Antibody substitutions against an HxlR family transcriptional regulator

The target is an HxlR family transcriptional regulator from Pseudomonadota: MRTEMTATSEREVPMPRRPEVCPVEDWLSFLGHRWNALVLWQLSAGPKRHGDLMARLPGITAKVLSERLDGLSRRGLVERDAVAAFPRGVVYSLTSGGRQVVAILDQFETLPQSFARLDAAL

The starting antibody Fv, numbered sequentially along each chain, is: VH: EVQLVESGGGLVQPGGSLRLSCAASGFTYSNYYDHWVRQAPGKGLEWVASIDPYNGITSYADSVKGRFTISADTSKNTAYLQMNSLRAEDTAVYYCARSLPTLFSLLANKPLARFQYWGQGTLVTVSS VL: DIQMTQSPSSLSASVGDRVTITCRASQSVAFFLAWYQQKPGKAPKLLIYSADKLQSGVPSRFSGSRSGTDFTLTISSLQPEDFATYYCQQRFELPLTFGQGTKVEIK

Here is the predicted structure of the unmutated complex.
């Protein structure tokens, strides 16, 4: 005889997925770093050298920018190309994946800044 | 419904001053940018100034820097444009506008926005 | 400063025509571009944001597209209420800048 007290009454809350098995949670954590989004934003307007990005992002240190560019590159959002012309160096640009991420991030324009304030009005 | 209502326009001599007001109503958001955009007779739109009322950061077009001051009083839901040292080329309809911030505008701490809400405009004429 | 150049300055068209208006940025603004409609004596009205996104309440006959630094506003079948002046505006960097406008007149 089955009762209404089933195995589901023993479960309270499912365990959160670990980042290595939930790409969405891993991506949200990564993109939540302020400088990652701002670097992607600046590169959306075209390729830039490290010094160009420094000039466009006041307050970032060279070390932090290098770390962010490395992380973005490892995730396939940014690519680097050697420039043969003088002065020699590296130019950073968005991949197609990087452009898709910028488009997704910009869609936050369509959300209210706080749903709690809408609830409080009622 | 959301409304922006400008006031304070009029006729003024070169070198004179005017203060424009923009009263907002029907907004339920606590984060926004206020802007002034002007349009000279028969001409296109020109951005003049913006303010983020929560941190007080202001931005100005080069043509008005040092002469105009944008401000806001959040308790009255009103933005202002103090216009000093007025010139003939400042003659225009002045629109106030309000925009909701975007992720990039917030992170960059700049009012990089589209103009979602507009007032009706108030005419400023600078003439001898 | 980023200059936005619209073409044509004006055009004449009949109800039902397909109308295209272009806007060129002097340097890349990515997709951070908006289109506005302005009727005489009225404030501008937002039509398109982020190059190709339709603002709420705007008829689906309006659409936007981007190719590099060139942006296009298209009205698929012109209606009597669409005779107005149209402006593009970039929001990639300050100063915020508009194109000079395109007036759409009845033929």

All structures and binding effects here are computed, not measured.

Suppose heavy-chain S30E is introduced: what happens to binding? Predicted binding stays put. This CDR-H1 serine has no steady contact, whereas glutamate touches target Q113 and hydrogen-bonds to it through backbone. The added contact brings no clear gain, so the starting design remains the incumbent, the best so far.

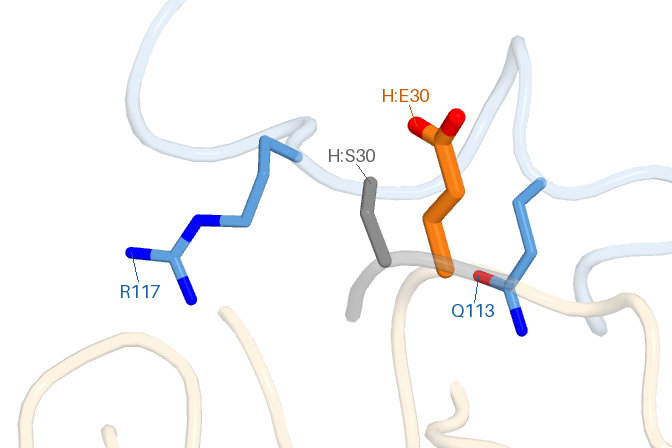
Heavy-chain S30E near target Q113 and R117, with the old side chain gray, the new one orange and target residues blue. Dashes in these pictures mark polar contacts in a single prediction; only those that persist from model to model count as bonds in the text.

Does heavy-chain Y29R favour or disfavour binding? It is predicted to do neither. The CDR-H1 tyrosine rests on target P112, while arginine forms a salt bridge with target D119 instead. One interaction seems to offset the other, and tyrosine stays.

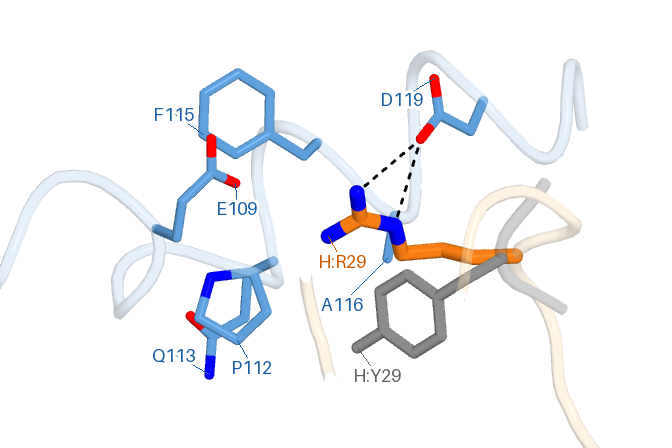
Heavy-chain Y29R, with target P112 and D119 among the residues shown.

Should the light-chain S28F candidate bind worse than the incumbent? Yes, far worse by prediction. In CDR-L1, serine sits against target A45 and hydrogen-bonds to its backbone. Phenylalanine cannot make that bond, though the candidate's placement is too uncertain to show what happens instead.

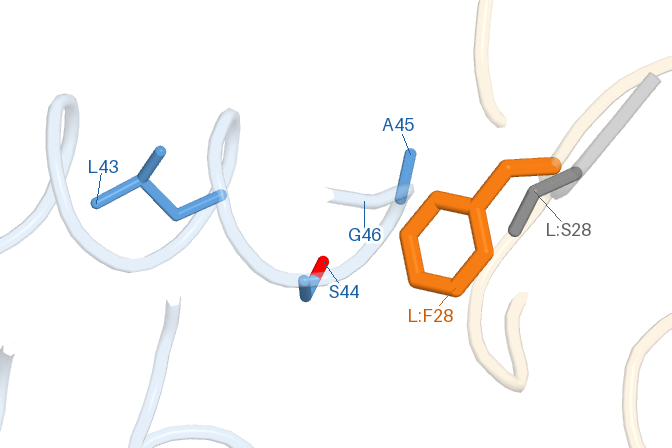
Light-chain S28F, overlaid on the earlier pose, beside target S44 and A45.

Does heavy-chain N31H impair binding? No, it improves predicted binding. The CDR-H1 asparagine only grazes target R117, but histidine lies against target T110 with a backbone hydrogen bond. Heavy-chain T28 and P101 gain backbone bonds to target Q113 and T110 respectively, and heavy-chain Y29 reaches target L111, although heavy-chain T102 loses its packing on target E109. A closer fit along this target loop probably explains the gain, and the candidate becomes the incumbent.

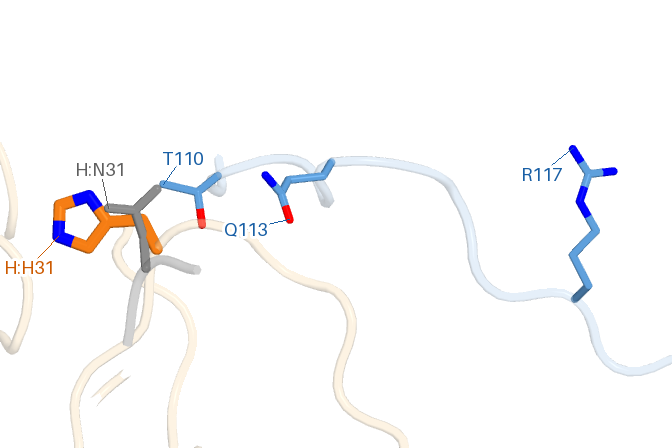
Heavy-chain N31H with target T110, Q113 and R117.

What happens to binding with light-chain F92W? Predicted binding falls sharply. Both rings, at this CDR-L3 position, contact the same target helix residues, W41, Q42 and A45. The larger indole may fit less comfortably, but the contacts do not explain the drop.

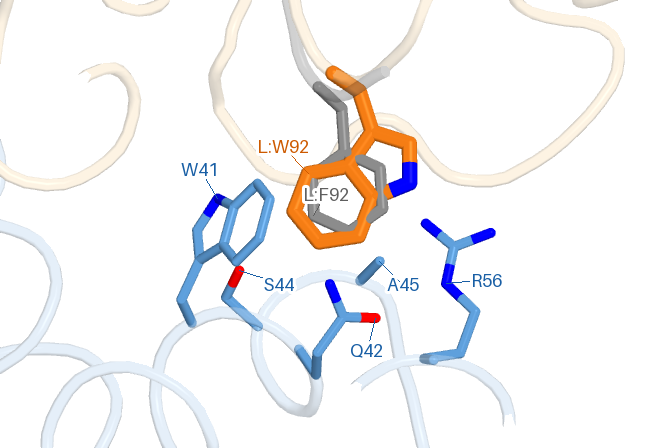
Light-chain F92W beside target W41, Q42 and A45.

Is heavy-chain R114T favourable or unfavourable for binding? It is predicted to be unfavourable. The CDR-H3 arginine forms a salt bridge with target E109, while short, neutral threonine finds no lasting partner. The backbone bond from heavy-chain T28 to target Q113 also disappears. Losing the charge pair is a likely cause.

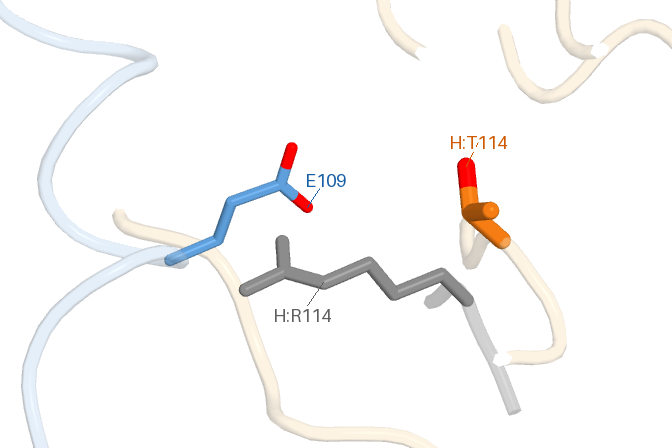
Heavy-chain R114T and target E109.

Would a candidate combining heavy-chain Y29H, heavy-chain P101T and light-chain R91K bind worse than the incumbent? Yes, it is expected to bind far worse. In the incumbent, the tyrosine covers target T110, L111 and P112, the CDR-H3 proline has a backbone bond to target T110, and the CDR-L3 arginine pairs with target D106. The candidate has no reliable docked position, and the loss cannot be assigned to any one substitution.

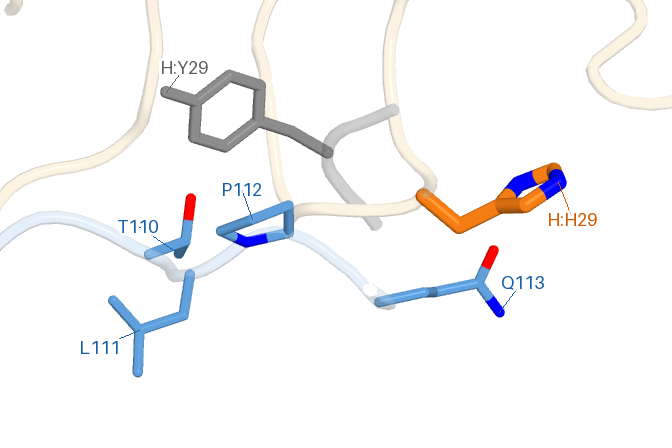
Heavy-chain Y29H, overlaid on the earlier pose, near target T110, L111 and P112.

Is binding impaired by light-chain A30K? Yes, severely, according to the prediction. The small CDR-L1 alanine nestles against target S44. Lysine hydrogen-bonds to that serine, touches target A45 and forms a salt bridge with target D106, but the antibody shifts. Despite some new CDR-H3 contacts, heavy-chain T28 and Y29 lose contacts with target L111, P112 and Q113. Accommodating the long side chain seems to cost more than its salt bridge returns.

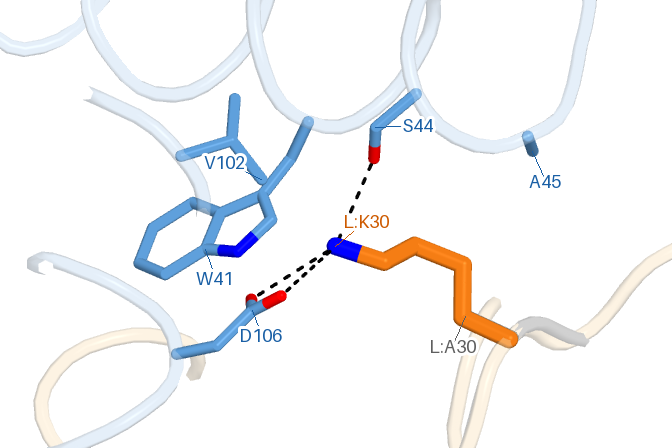
Light-chain A30K near target S44, A45 and D106, with the old binder overlaid on the new pose.

If heavy-chain S30N is introduced, how does binding respond? Predicted binding holds about level. In the current incumbent, serine hydrogen-bonds to the backbone of target L111 and touches target Q113. Asparagine keeps the latter contact and bonds to target Q113 instead. This looks like an even exchange between polar groups, and serine is retained.

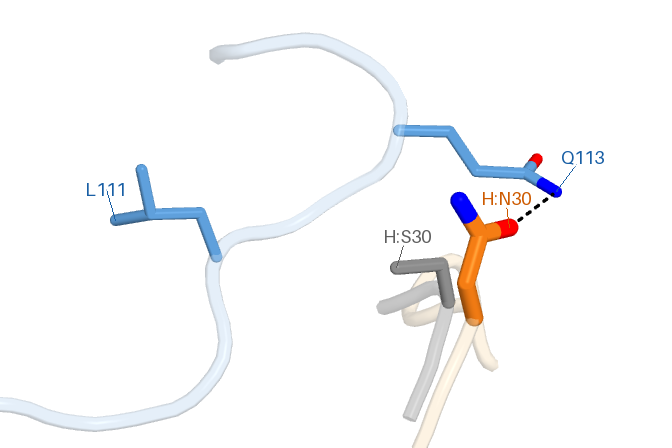
Heavy-chain S30N with target L111 and Q113.

Does light-chain S28M help or hinder binding? It is predicted to hinder it greatly. Methionine still touches target A45 but lacks serine's hydrogen bond to that backbone, and the bond between heavy-chain T28 and target Q113 goes too. Together with the phenylalanine result, this suggests a position suited to a small hydrogen-bond donor.

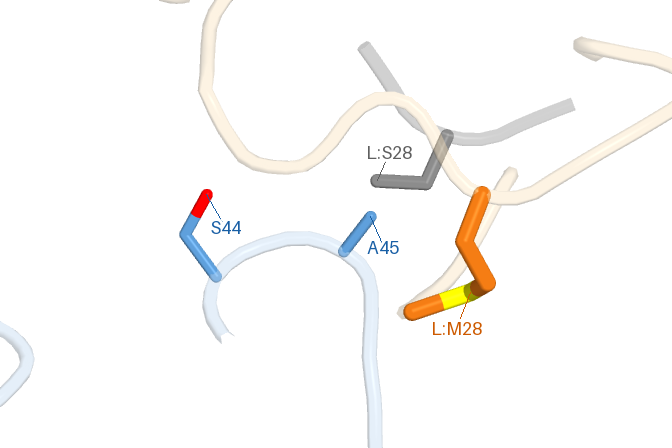
Light-chain S28M beside target S44 and A45.

Should the candidate carrying heavy-chain T28S, T102N and F104L bind worse than the incumbent? No, it is expected to bind better. Serine preserves threonine's backbone bond to target Q113. In CDR-H3, asparagine replaces a glancing contact with hydrogen bonds to the side chain and backbone of target D106, and also rests on target E109. Leucine gives up phenylalanine's contacts with target A37 and V102 but keeps target W41, L105 and D106. Both it and heavy-chain L103 gain backbone bonds to target L105. The loop appears to seat more closely, though no single substitution can take the credit. All three pass into the new incumbent.

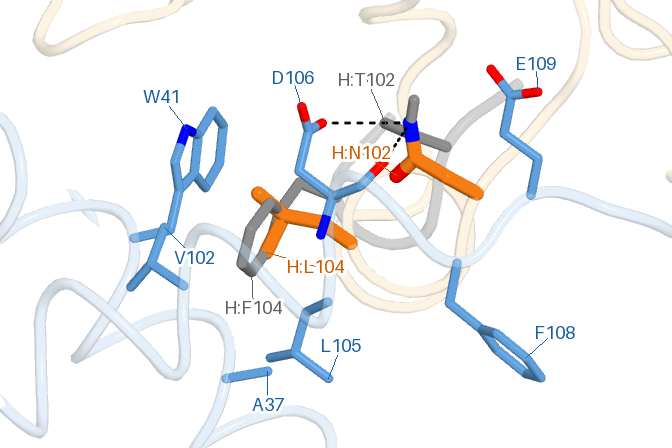
Heavy-chain F104L and T102N near target W41, L105, D106 and E109.

Do heavy-chain A108M, heavy-chain R114N and light-chain S28W together impair binding? Yes, predicted binding is badly impaired. The original residues respectively touch target W41, pair with target E109 and hydrogen-bond to target A45. The new contacts are unknown because the candidate cannot be placed with confidence. Losing the arginine and enlarging the serine each fared poorly before, so methionine cannot be judged separately.

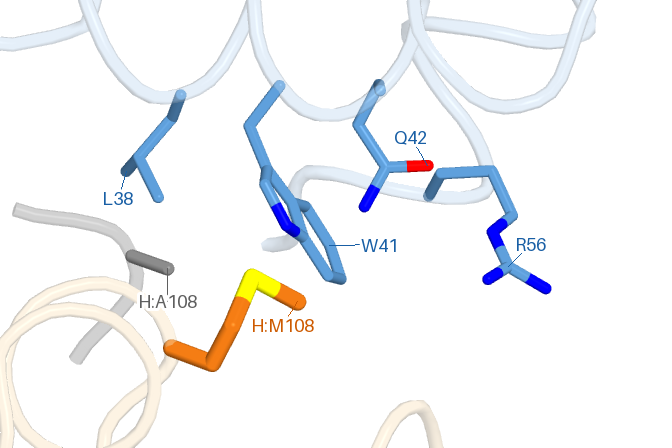
Heavy-chain A108M near target L38, W41 and Q42.

What do heavy-chain Y29V, L104M and L107F do to binding? Predicted binding decreases. Methionine keeps leucine's contacts and adds target A37. Phenylalanine, also in CDR-H3, retains target R34 and A37, reaches target G32 and makes a backbone bond to target R34. Valine, however, only brushes the loop that tyrosine covered, and heavy-chain S28 and S30 lose their contacts with target Q113. A looser CDR-H1 may outweigh the gains, but the substitutions are not separated.

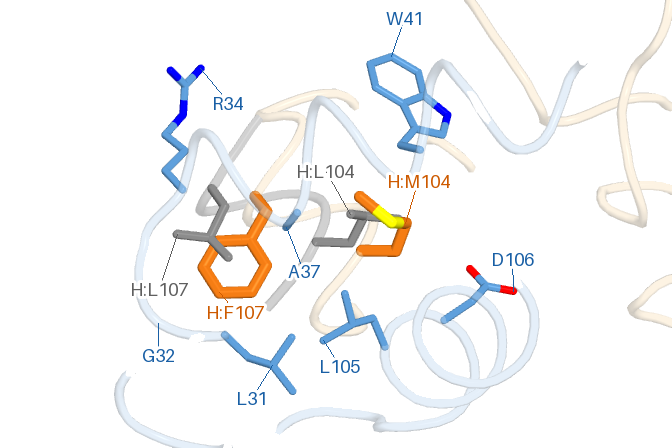
Heavy-chain L104M and L107F with target R34, A37, W41 and L105.

Does the combination of heavy-chain H31Y, N102T and L104F favour or disfavour binding? It disfavours predicted binding. Histidine by now only grazes target T110, and tyrosine makes no stable contact. The two reversions remove the hydrogen bonds to target D106 and the backbone bonds to target L105, although phenylalanine regains target A37 and V102. This fits the idea that those bonds matter, but the tyrosine could also contribute to the loss.

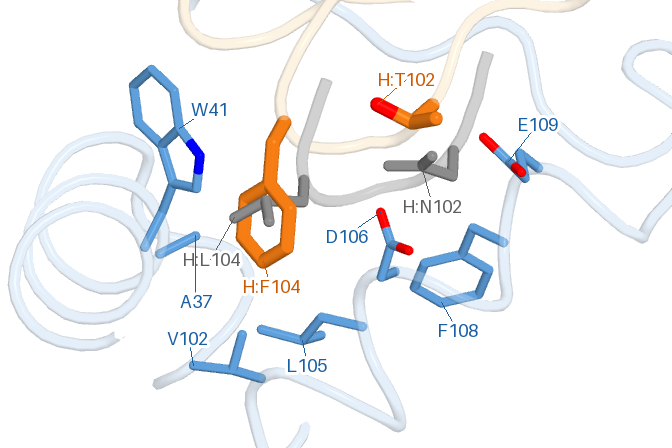
Heavy-chain L104F and N102T near target A37, V102, L105 and D106.

Should the heavy-chain R114H candidate bind worse than the incumbent? Yes, the prediction is worse. Histidine is shorter than arginine and mostly uncharged at neutral pH. Like threonine, it loses the salt bridge with target E109 and puts nothing steady in its place.

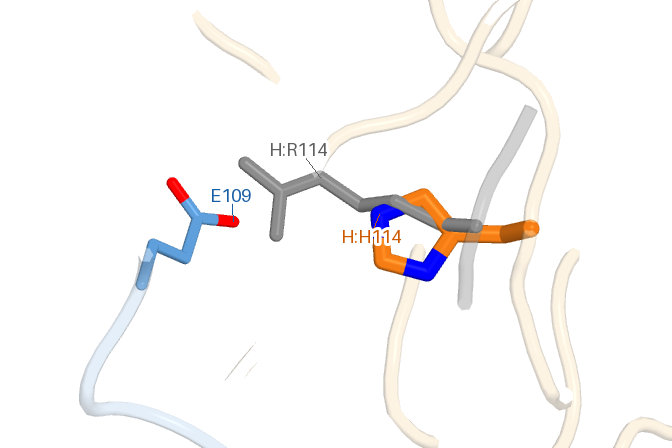
Heavy-chain R114H and target E109.

Does light-chain F92Q impair binding? Yes, predicted binding is impaired. Glutamine keeps target A45 and gains a backbone hydrogen bond to target W41, but loses the ring's packing against target W41 and Q42. Since tryptophan also fares poorly, the position seems to depend on phenylalanine's shape as well as its hydrophobicity.

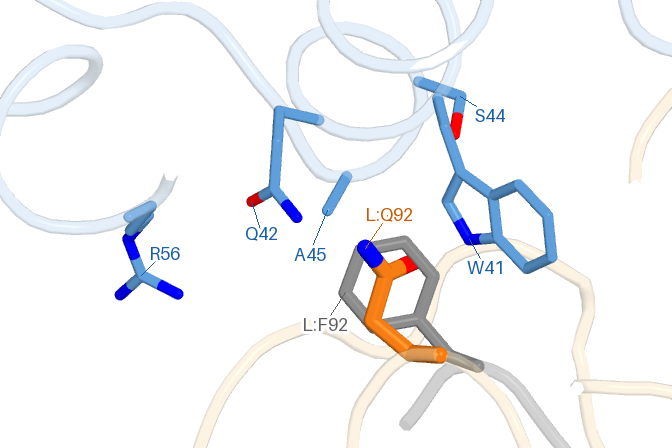
Light-chain F92Q beside target W41, Q42 and A45.

The best design overall carries heavy-chain T28S, N31H, T102N and F104L, with the light chain unchanged. It is predicted to bind far better than the start, with moderate confidence in the modelled interface. Its sequence is: VH: EVQLVESGGGLVQPGGSLRLSCAASGFSYSHYYDHWVRQAPGKGLEWVASIDPYNGITSYADSVKGRFTISADTSKNTAYLQMNSLRAEDTAVYYCARSLPNLLSLLANKPLARFQYWGQGTLVTVSS VL: DIQMTQSPSSLSASVGDRVTITCRASQSVAFFLAWYQQKPGKAPKLLIYSADKLQSGVPSRFSGSRSGTDFTLTISSLQPEDFATYYCQQRFELPLTFGQGTKVEIK

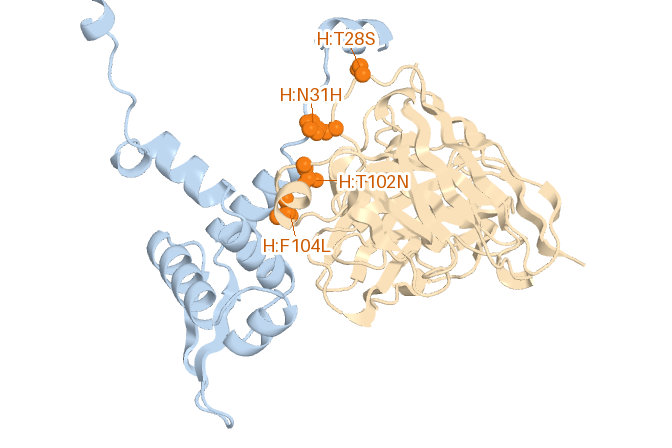
The final complex, with the target pale blue, the binder pale orange and substituted side chains as orange spheres.

The predictions favour a binder that covers target W41 and L105 with hydrophobic side chains, supplied by heavy-chain L103, L104, A108 and L112 and light-chain F32 and F92. They favour polar and positive partners for the target's acidic residues: heavy-chain N102 and light-chain S50 and R91 at D106, and heavy-chain R114 at E109. Of these, only R114 was replaced on its own, and both replacements lowered predicted binding.

Along the target loop from T110 to Q113, the favoured arrangement has backbone hydrogen bonds and heavy-chain Y29 lying across the surface. Heavy-chain H31 brings that fit about, while heavy-chain position 30 tolerates the polar alternatives tried. Beside target S44 and A45, the predictions favour small residues, light-chain A30 and the hydrogen-bonding S28. They argue against adding bulk there, swapping light-chain F92 for a larger or polar residue, or giving up the salt bridge to target E109.